Side-chain preferences at an antibody interface with a peptidase C39-like protein

A tryptophan on one of the target's helices, with an isoleucine and a proline nearby, gives this site a hydrophobic patch beside otherwise largely polar and acidic surface. The target is a peptidase C39-like domain-containing protein from Alphaproteobacteria, and the binder is an antibody Fv. All structures and outcomes here are computed predictions about the interface, not measurements.

Target sequence: MTALRFSLADVEVAHDKWGANCGPAALAAVCGLTLDQVRSHLNGFTAKGYTNPTMMFRALDSLGVAWQRRSDSRWPDHGLARIQWEGPWTAPGVPIRARYRHTHWVGSWHSSRNGVGIFDVNAMNSGGWIALRDWERITVPWILQECVPRASGTWHITHAIEVP

Starting design: VH: QVQLVQSGAEVQKPGASVKVSCKASGYTFTKNAINWVRQATGQGLEWMGWMLPINGVAGYAQKFQGRVTLTRNTSISTAYMELTSLRSEDTAVYYCATTDRSLPPRKRGFAYWGQGTLVTVSS VL: DIQLTQSPSSLSASVGDSVTITCRASQGISSRLAWYQQRPGKVPEVLIYAASNLQSGVPSRFSGSGSGTDFTLTISSLQPEDVATYYCQKSGGYFYTFGQGTRLEIK

Predicted structure:
């Protein structure tokens, strides 16, 4: 696990300057970069305000970072995960495009000692990297209550990306 | 119209516990976090924690971790704050408060407050 | 932990004056700051959210400004009903913190 190269204050400044959010922050955390360093690799982010999987793959390529998408959607040993929040938009028969605005990016790291750690930009008051149990028990419920109206309360990984 | 109505004043001895209720109306109770704030006589406001009514998950200010428990009963749209091992310095007015969900999360202050509950801890 | 420090701790001013209260955060909080008025014997009421946005129903003589670490609340043309204690609050996200308060008296 690489120590963060940005603070909570840096997250707040980057958000105000160019709308940096969960995608850019997770990329910076996993790659050991500043928020300014990842900005130039997320082409089109300023216009869109989000990071889709294609943008993330291109950013990793542009950074010269080796990566591989997992086929099993388990937590990466070190890498990125895209979270789908579930709700009416994930119900059978609903067009898939309805899901895209209800997604979230995190980093993950597997420690042989401590198990899975999760980076979440919403956990920056706790250092950004937190135990999976705390992310599941505290961070996720807070995100769903405050940011994702009509969420069912469940979620799944759509993309799990190893970054060796 | 959003309203938060709290239970009445309490007098307790040191070492006891107190449980303050906060009944919500005028909005969907499960849609907003309930926050708790206290104010000792002649002192400033002190945030204690938040509680999510949909599932009962709570987060606490470090000062109160281990002594305060925030809960709810969704069937009666009521939140509760329980403070244990009371000391004289816990004498304060305790408020519940909630936000205006029409605003983005980064812009939410406490737009709605209960009337406050005086808890007096005396020997 | 983010700490908020208000200045001054108290002030006295005349009806019609313009007064300014400051709030300094120990680290950058962008615009995540609210201002509250608490009149004697009353519950707190939000005046300003997100540093500069006036809450509905609040008189236009109240205004807020600032971003990052330094924020101000300005009351222009002070009125007798403005006797109160004013608090800043870091808002949004998981955790909230209040400043220690500024007591305003009218001469």
């Amino acid at each position: 696990m690489t120590a963060l190269r940005f603070s909570l204050a840096d997250v707040e400044v980057a958000h105000d300057k160019w709308g940096a959010n969960c995608g850019p922050a997770a990329l910076a955390a996993v790659c050991g970069l500043t928020l300014d360093q990842v900005r130039s690799h997320l082409n089109g982010f300023t216009a869109k305000g989000y990071t889709n999987p294609t943008m993330m793959f291109r950013a990793l390529d542009s950074l010269g970072v080796a990566w591989q998408r997992r086929s099993d959607s388990r937590w990466p040993d070190h890498g990125l995960a895209r979270i789908q929040w579930e709700g009416p938009w994930t119900a059978p028969g609903v067009p898939i495009r309805a899901r895209y605005r209800h997604t979230h990016w995190v980093g993950s790291w597997h420690s042989s000692r401590n198990g899975v750690g999760i980076f979440d930009v919403n956990a920056m008051n706790s250092g950004g990297w937190i135990a999976l149990r705390d992310w599941e028990r505290i961070t996720v419920p807070w995100i769903l209550q405050e940011c994702v109206p009509r969420a069912s309360g469940t979620w799944h990984i759509t993309h799990a990306i190893e970054v060796p | 119209q959003v309203q938060l109505v709290q239970s009445g004043a309490e007098v307790q001895k040191p070492g006891a516990s107190v449980k303050v209720s906060c009944k919500a109306s005028g909005y969907t109770f499960t849609k907003n976090a309930i926050n708790w704030v206290r104010q000792a006589t002649g002192q400033g406001l002190e945030w204690m924690g938040w509680m999510l009514p949909i599932n009962g998950v709570a987060g606490y200010a470090q000062k109160f971790q281990g002594r305060v428990t925030l809960t709810r009963n969704t069937s009666i749209s009521t939140a509760y704050m329980e403070l244990t091992s009371l000391r004289s310095e816990d004498t304060a007015v305790y408020y519940c408060a909630t936000t205006d969900r029409s605003l983005p999360p980064r812009k939410r202050g406490f737009a709605y407050w209960g009337q406050g509950t005086l808890v007096t801890v005396s020997s | 932990d983010i700490q908020l420090t208000q200045s001054p701790s108290s002030l006295s001013a005349s009806v019609g004056d313009s007064v300014t209260i400051t709030c300094r955060a120990s680290q950058g909080i962008s615009s995540r700051l609210a201002w509250y008025q608490q009149r004697p014997g009353k519950v707190p009421e939000v005046l300003i959210y997100a540093a500069s946005n006036l809450q509905s129903g609040v008189p236009s003589r109240f205004s807020g400004s600032g971003s990052g670490t330094d924020f101000t609340l300005t009351i222009s043309s002070l009125q007798p009903e403005d006797v109160a204690t004013y608090y800043c609050q870091k808002s949004g996200g998981y955790f909230y913190t209040f400043g220690q308060g500024t007591r305003l008296e009218i001469k």

Binder residues carry H: or L: for the heavy or light chain and are numbered sequentially along each; unprefixed residues belong to the target. Each candidate is built on, and compared with, the best design so far, called the reference.

The first candidate is H:L52P/L:G28S/L:Y94S. In CDR-H2, H:L52 packs against P141 and Q145; in CDR-L1, L:G28 grazes A9 and E12; in CDR-L3, L:Y94 lies against N122 and W142 and hydrogen-bonds to T139. Once these replacements are made, the predicted interaction is severely undermined. No reliable pose emerges. Losing two substantial side chains around the hydrophobic patch is a plausible cause, though their effects cannot be separated.

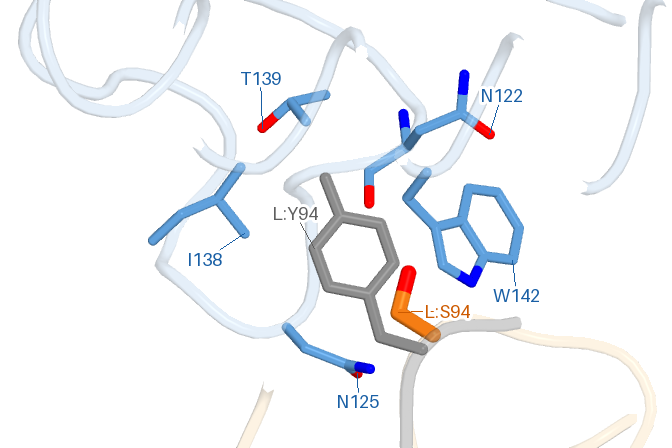
L:Y94S laid onto the earlier pose near N122, T139 and W142, with the old side chain gray, the new one orange and target residues blue. Here and below, any dashes link polar atoms that lie close in one sampled model; only those that persist from model to model count as bonds in the text.

In H:P53G/H:I54Q/H:R101K, the two CDR-H2 residues initially only brush Q145, while H:R101 in CDR-H3 hydrogen-bonds to its backbone. Applied together, these replacements are predicted to benefit binding, and the candidate becomes the reference. H:K101 keeps that bond and adds a salt bridge to E146. Backbone hydrogen bonds to Q145 now come from H:G53, H:Q54 and H:N32 instead of H:T30 and H:K31, and L:Y94 leaves N122. The rearranged network probably suits this helix better, but no single replacement can be credited.

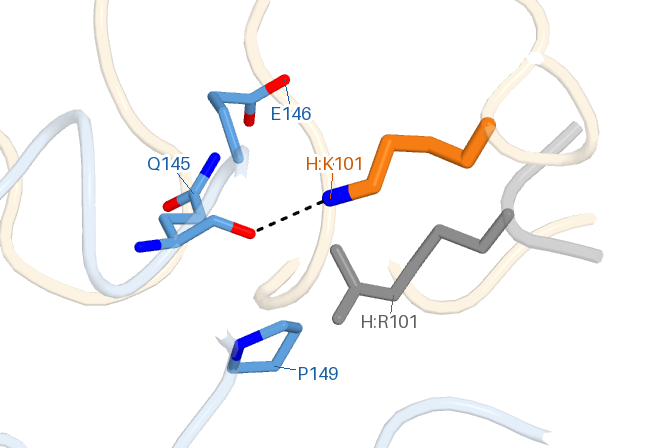
H:R101K beside Q145, E146 and P149.

L:S30G removes a CDR-L1 side chain that rests against E12. This replacement leaves predicted binding about as it is, and is not retained. Glycine only skims E12 and D16, suggesting that the serine contributes little in this setting.

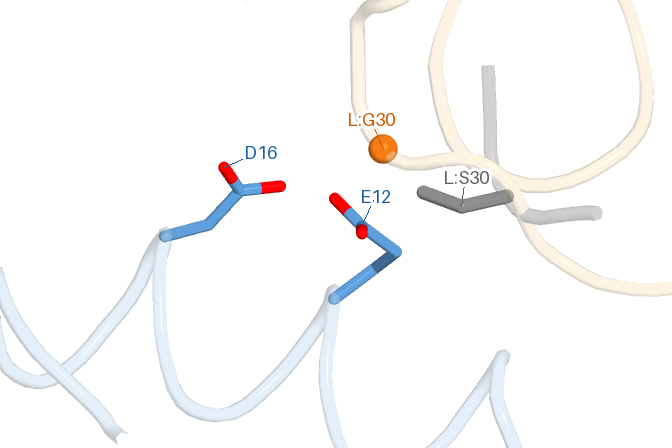
L:S30G near E12 and D16.

L:R32K exchanges the CDR-L1 arginine that packs against E12 and forms a salt bridge with it. Next to the reference, the variant is predicted to bind better, and it takes over that role. Lysine makes the same contacts, so these do not explain the gain; its slimmer charged end may simply fit more easily.

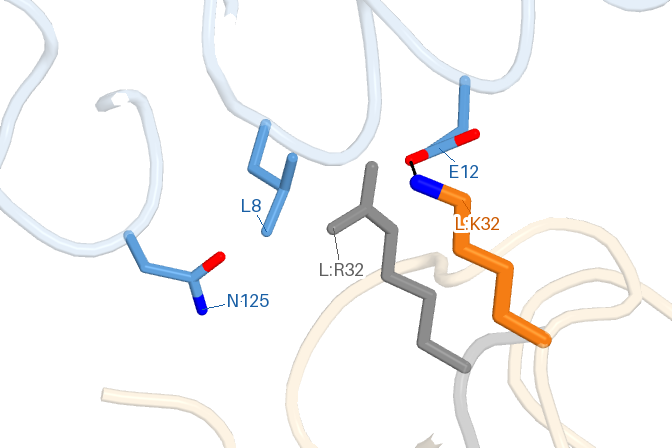
L:R32K with L8, E12 and N125.

H:K31Q neutralizes a CDR-H1 residue now at the fringe of Q145. The variant's predicted affinity stays roughly level, and the reference stands. Glutamine is equally peripheral, so charge here appears to matter little.

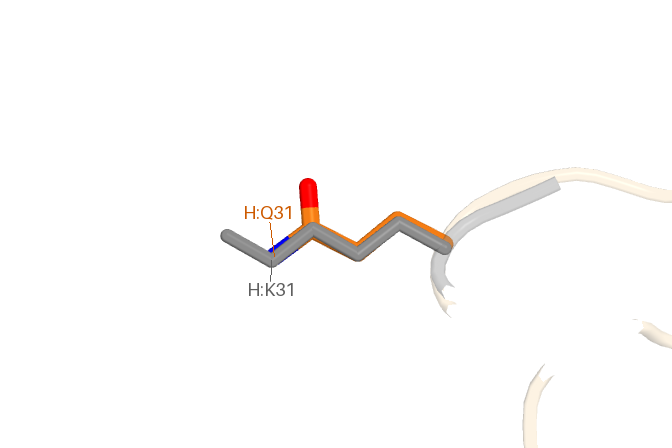
H:K31Q, with no target residue close enough to be drawn.

L:G28Y places an aromatic ring where glycine makes only glancing contact with A9 and E12. We would expect this variant to bind much more strongly, and it becomes the reference. The tyrosine lies along A9, E12, V13 and D16 and hydrogen-bonds to D16. Its ring probably covers previously unused helical surface, while its hydroxyl suits the neighbouring carboxylate.

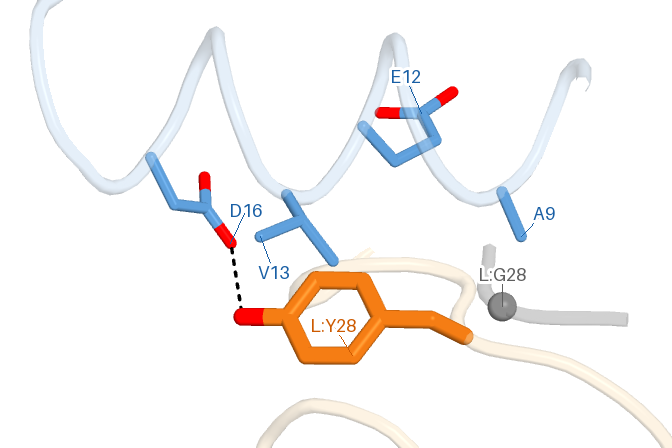
L:G28Y with A9, E12, V13 and D16.

H:L52M/H:R106F/L:Y28G removes that tyrosine, the leucine lying against P141, W142 and Q145, and a CDR-H3 arginine that pairs with E12 and both packs against and hydrogen-bonds to H15. With these changes, the modelled interaction is greatly weakened, and the reference is kept. The candidate has no dependable pose. Reverting to glycine presumably forfeits the earlier gain, and phenylalanine cannot form a salt bridge; the methionine's share is unknown.

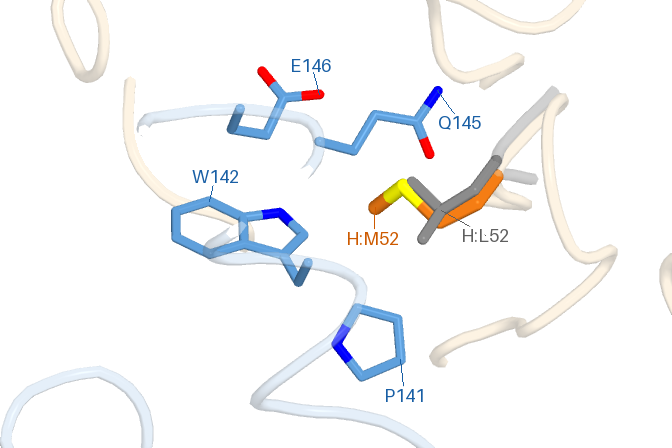
H:L52M near P141, W142, Q145 and E146.

H:K31R/L:Y28L/L:K32R alters the peripheral lysine near Q145, the tyrosine spanning A9 to D16, and the lysine paired with E12. The combination is predicted to be highly detrimental and is discarded. H:R31 remains marginal and L:R32 keeps the salt bridge, but L:L28 reaches only A9. Leucine's shorter reach and missing hydroxyl probably matter, alongside the return to an arginine already predicted to be less favorable.

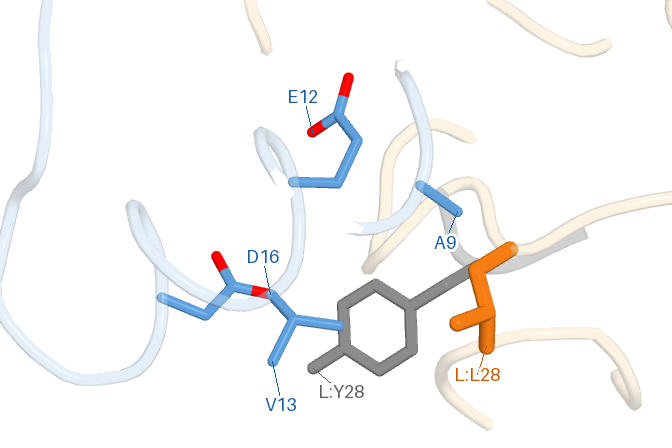
L:Y28L with A9, E12, V13 and D16.

H:N55E introduces a charge into CDR-H2, where asparagine scarcely meets P141. This replacement leaves computed binding essentially unchanged and is not carried forward. Glutamate packs against P141, and H:R106 gains a salt bridge to D16, yet these additions bring no evident advantage.

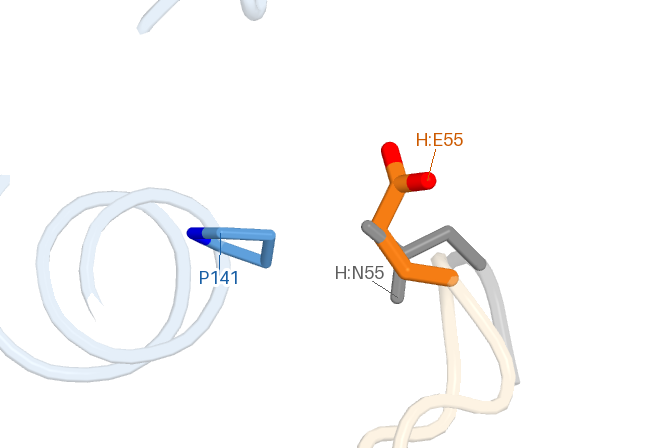
H:N55E beside P141.

H:N55S shortens the same asparagine at the edge of P141. Beside the reference, the variant is predicted to bind about equally well, so asparagine stays. Serine also makes little contact, and the position seems tolerant of polar residues of differing size and charge.

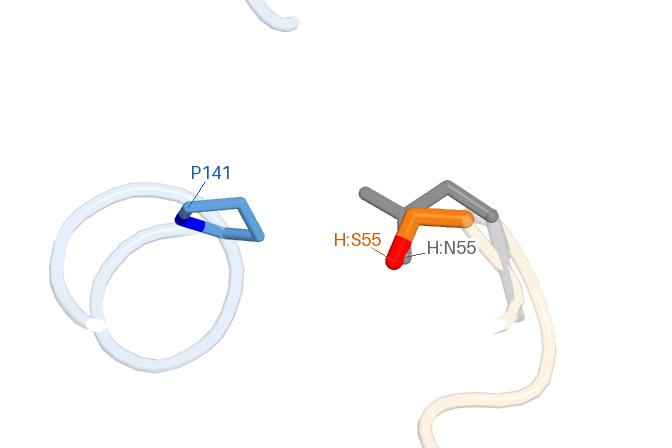
H:N55S beside P141.

H:L52M/H:V57H/H:R106Y changes the leucine over P141, W142 and Q145, the CDR-H2 valine against I138 and P141, and the arginine engaging E12 and H15. The variant's affinity probably sinks far below that of the reference, which stands. No trustworthy pose is obtained, although L:Y28 is present. Histidine may suit the nonpolar patch poorly, and tyrosine lacks arginine's charge. Since H:L52M again accompanies an aromatic residue at H:106, neither can be blamed alone.

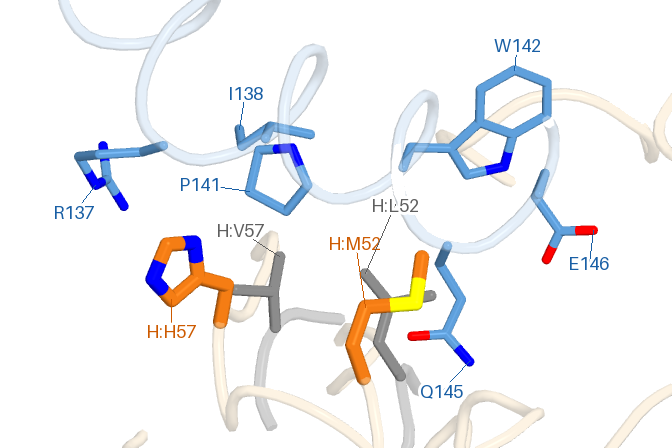
H:L52M/H:V57H near I138, P141, W142 and Q145.

H:W50Y/H:G53A/L:S30A replaces the CDR-H2 tryptophan against I138 and W142, the glycine bonded to Q145, and the serine that touches E12 and now hydrogen-bonds to D16. We would expect much weaker binding, and the candidate is set aside. H:A53 preserves the backbone bond, but H:Y50 loses W142 and hardly reaches I138, while L:A30 loses the bond to D16. Given the earlier tolerance of L:S30G, the smaller ring at H:50 is the likeliest cause, though this is not isolated.

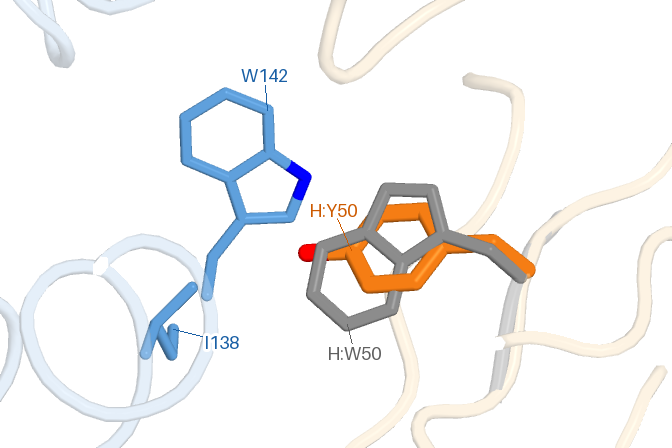
H:W50Y with I138 and W142.

L:Y94F deletes the hydroxyl from a ring that packs against W142. Once it is made, the predicted interaction is about the same, and tyrosine is retained. Phenylalanine keeps the packing. The starting bond to T139 is already absent from the reference, so the ring appears to be the useful part.

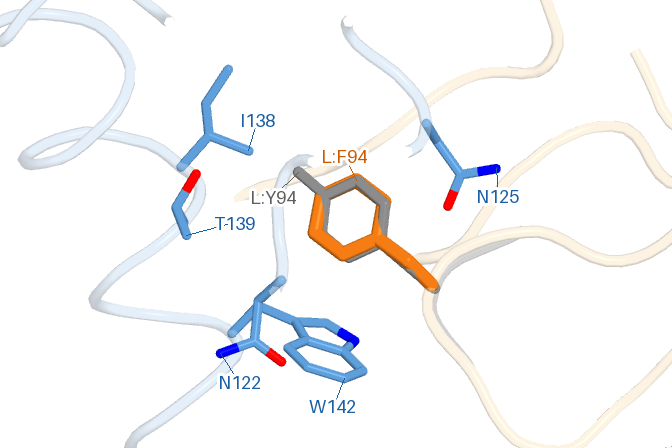
L:Y94F near N122, T139 and W142.

H:T30L/H:R108E/L:Q27F changes a CDR-H1 threonine on the margin of Q145, a CDR-H3 arginine that holds E146 through a salt bridge and a bond to its backbone, and a CDR-L1 glutamine against A9. Together these replacements are predicted to harm binding greatly. H:L30 stays peripheral and L:F27 reaches L8 as well as A9, but H:E108 makes no lasting contact. H:P105 also loses C147, and H:R106 its salt bridge to E12. Repulsion between H:E108 and E146 plausibly unsettles CDR-H3, although the other replacements may contribute.

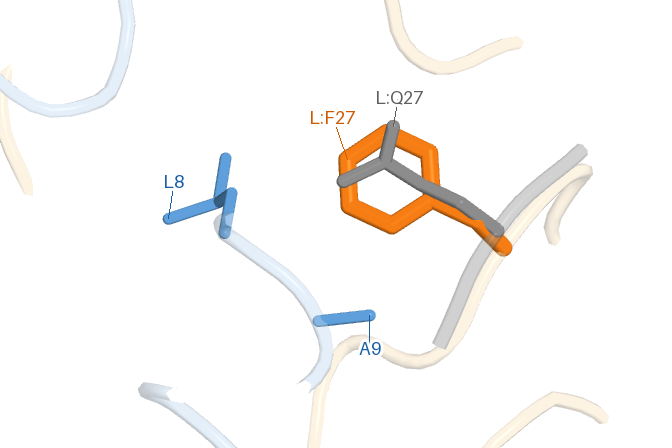
L:Q27F beside L8 and A9.

The best design overall therefore carries H:P53G/H:I54Q/H:R101K/L:G28Y/L:R32K. Its interface is modelled with confidence, and it is predicted to bind far better than the starting design.

Final design: VH: QVQLVQSGAEVQKPGASVKVSCKASGYTFTKNAINWVRQATGQGLEWMGWMLGQNGVAGYAQKFQGRVTLTRNTSISTAYMELTSLRSEDTAVYYCATTDKSLPPRKRGFAYWGQGTLVTVSS VL: DIQLTQSPSSLSASVGDSVTITCRASQYISSKLAWYQQRPGKVPEVLIYAASNLQSGVPSRFSGSGSGTDFTLTISSLQPEDVATYYCQKSGGYFYTFGQGTRLEIK

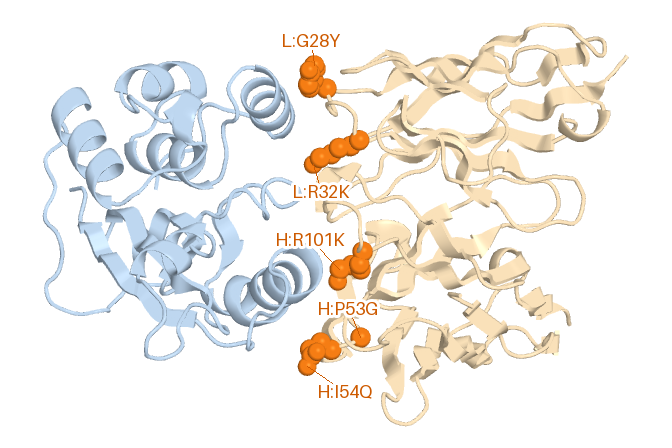
The whole final complex, with the target pale blue, the binder pale orange and side chains that differ from the start as orange spheres.

On the helix running from A9 to D16, the predictions favor tyrosine at L:28, offering both a broad ring and a hydrogen bond, and positive charge facing E12, with lysine preferred to arginine at L:32 and arginine retained at H:106. Around I138, P141 and W142, they favor hydrophobic cover from H:W50, H:L52 and H:V57, with either tyrosine or phenylalanine at L:94. Q145 is met by backbone hydrogen bonds involving H:N32, H:G53 and H:Q54, and E146 by the basic H:K101 and H:R108. H:31 and H:55 tolerate the polar replacements tried singly, and L:30 tolerates glycine. The predictions argue against shrinking the aromatic residues at H:50, L:28 and L:94, disturbing H:L52, or removing positive charge from H:106 and H:108, although these warnings rest largely on combined replacements.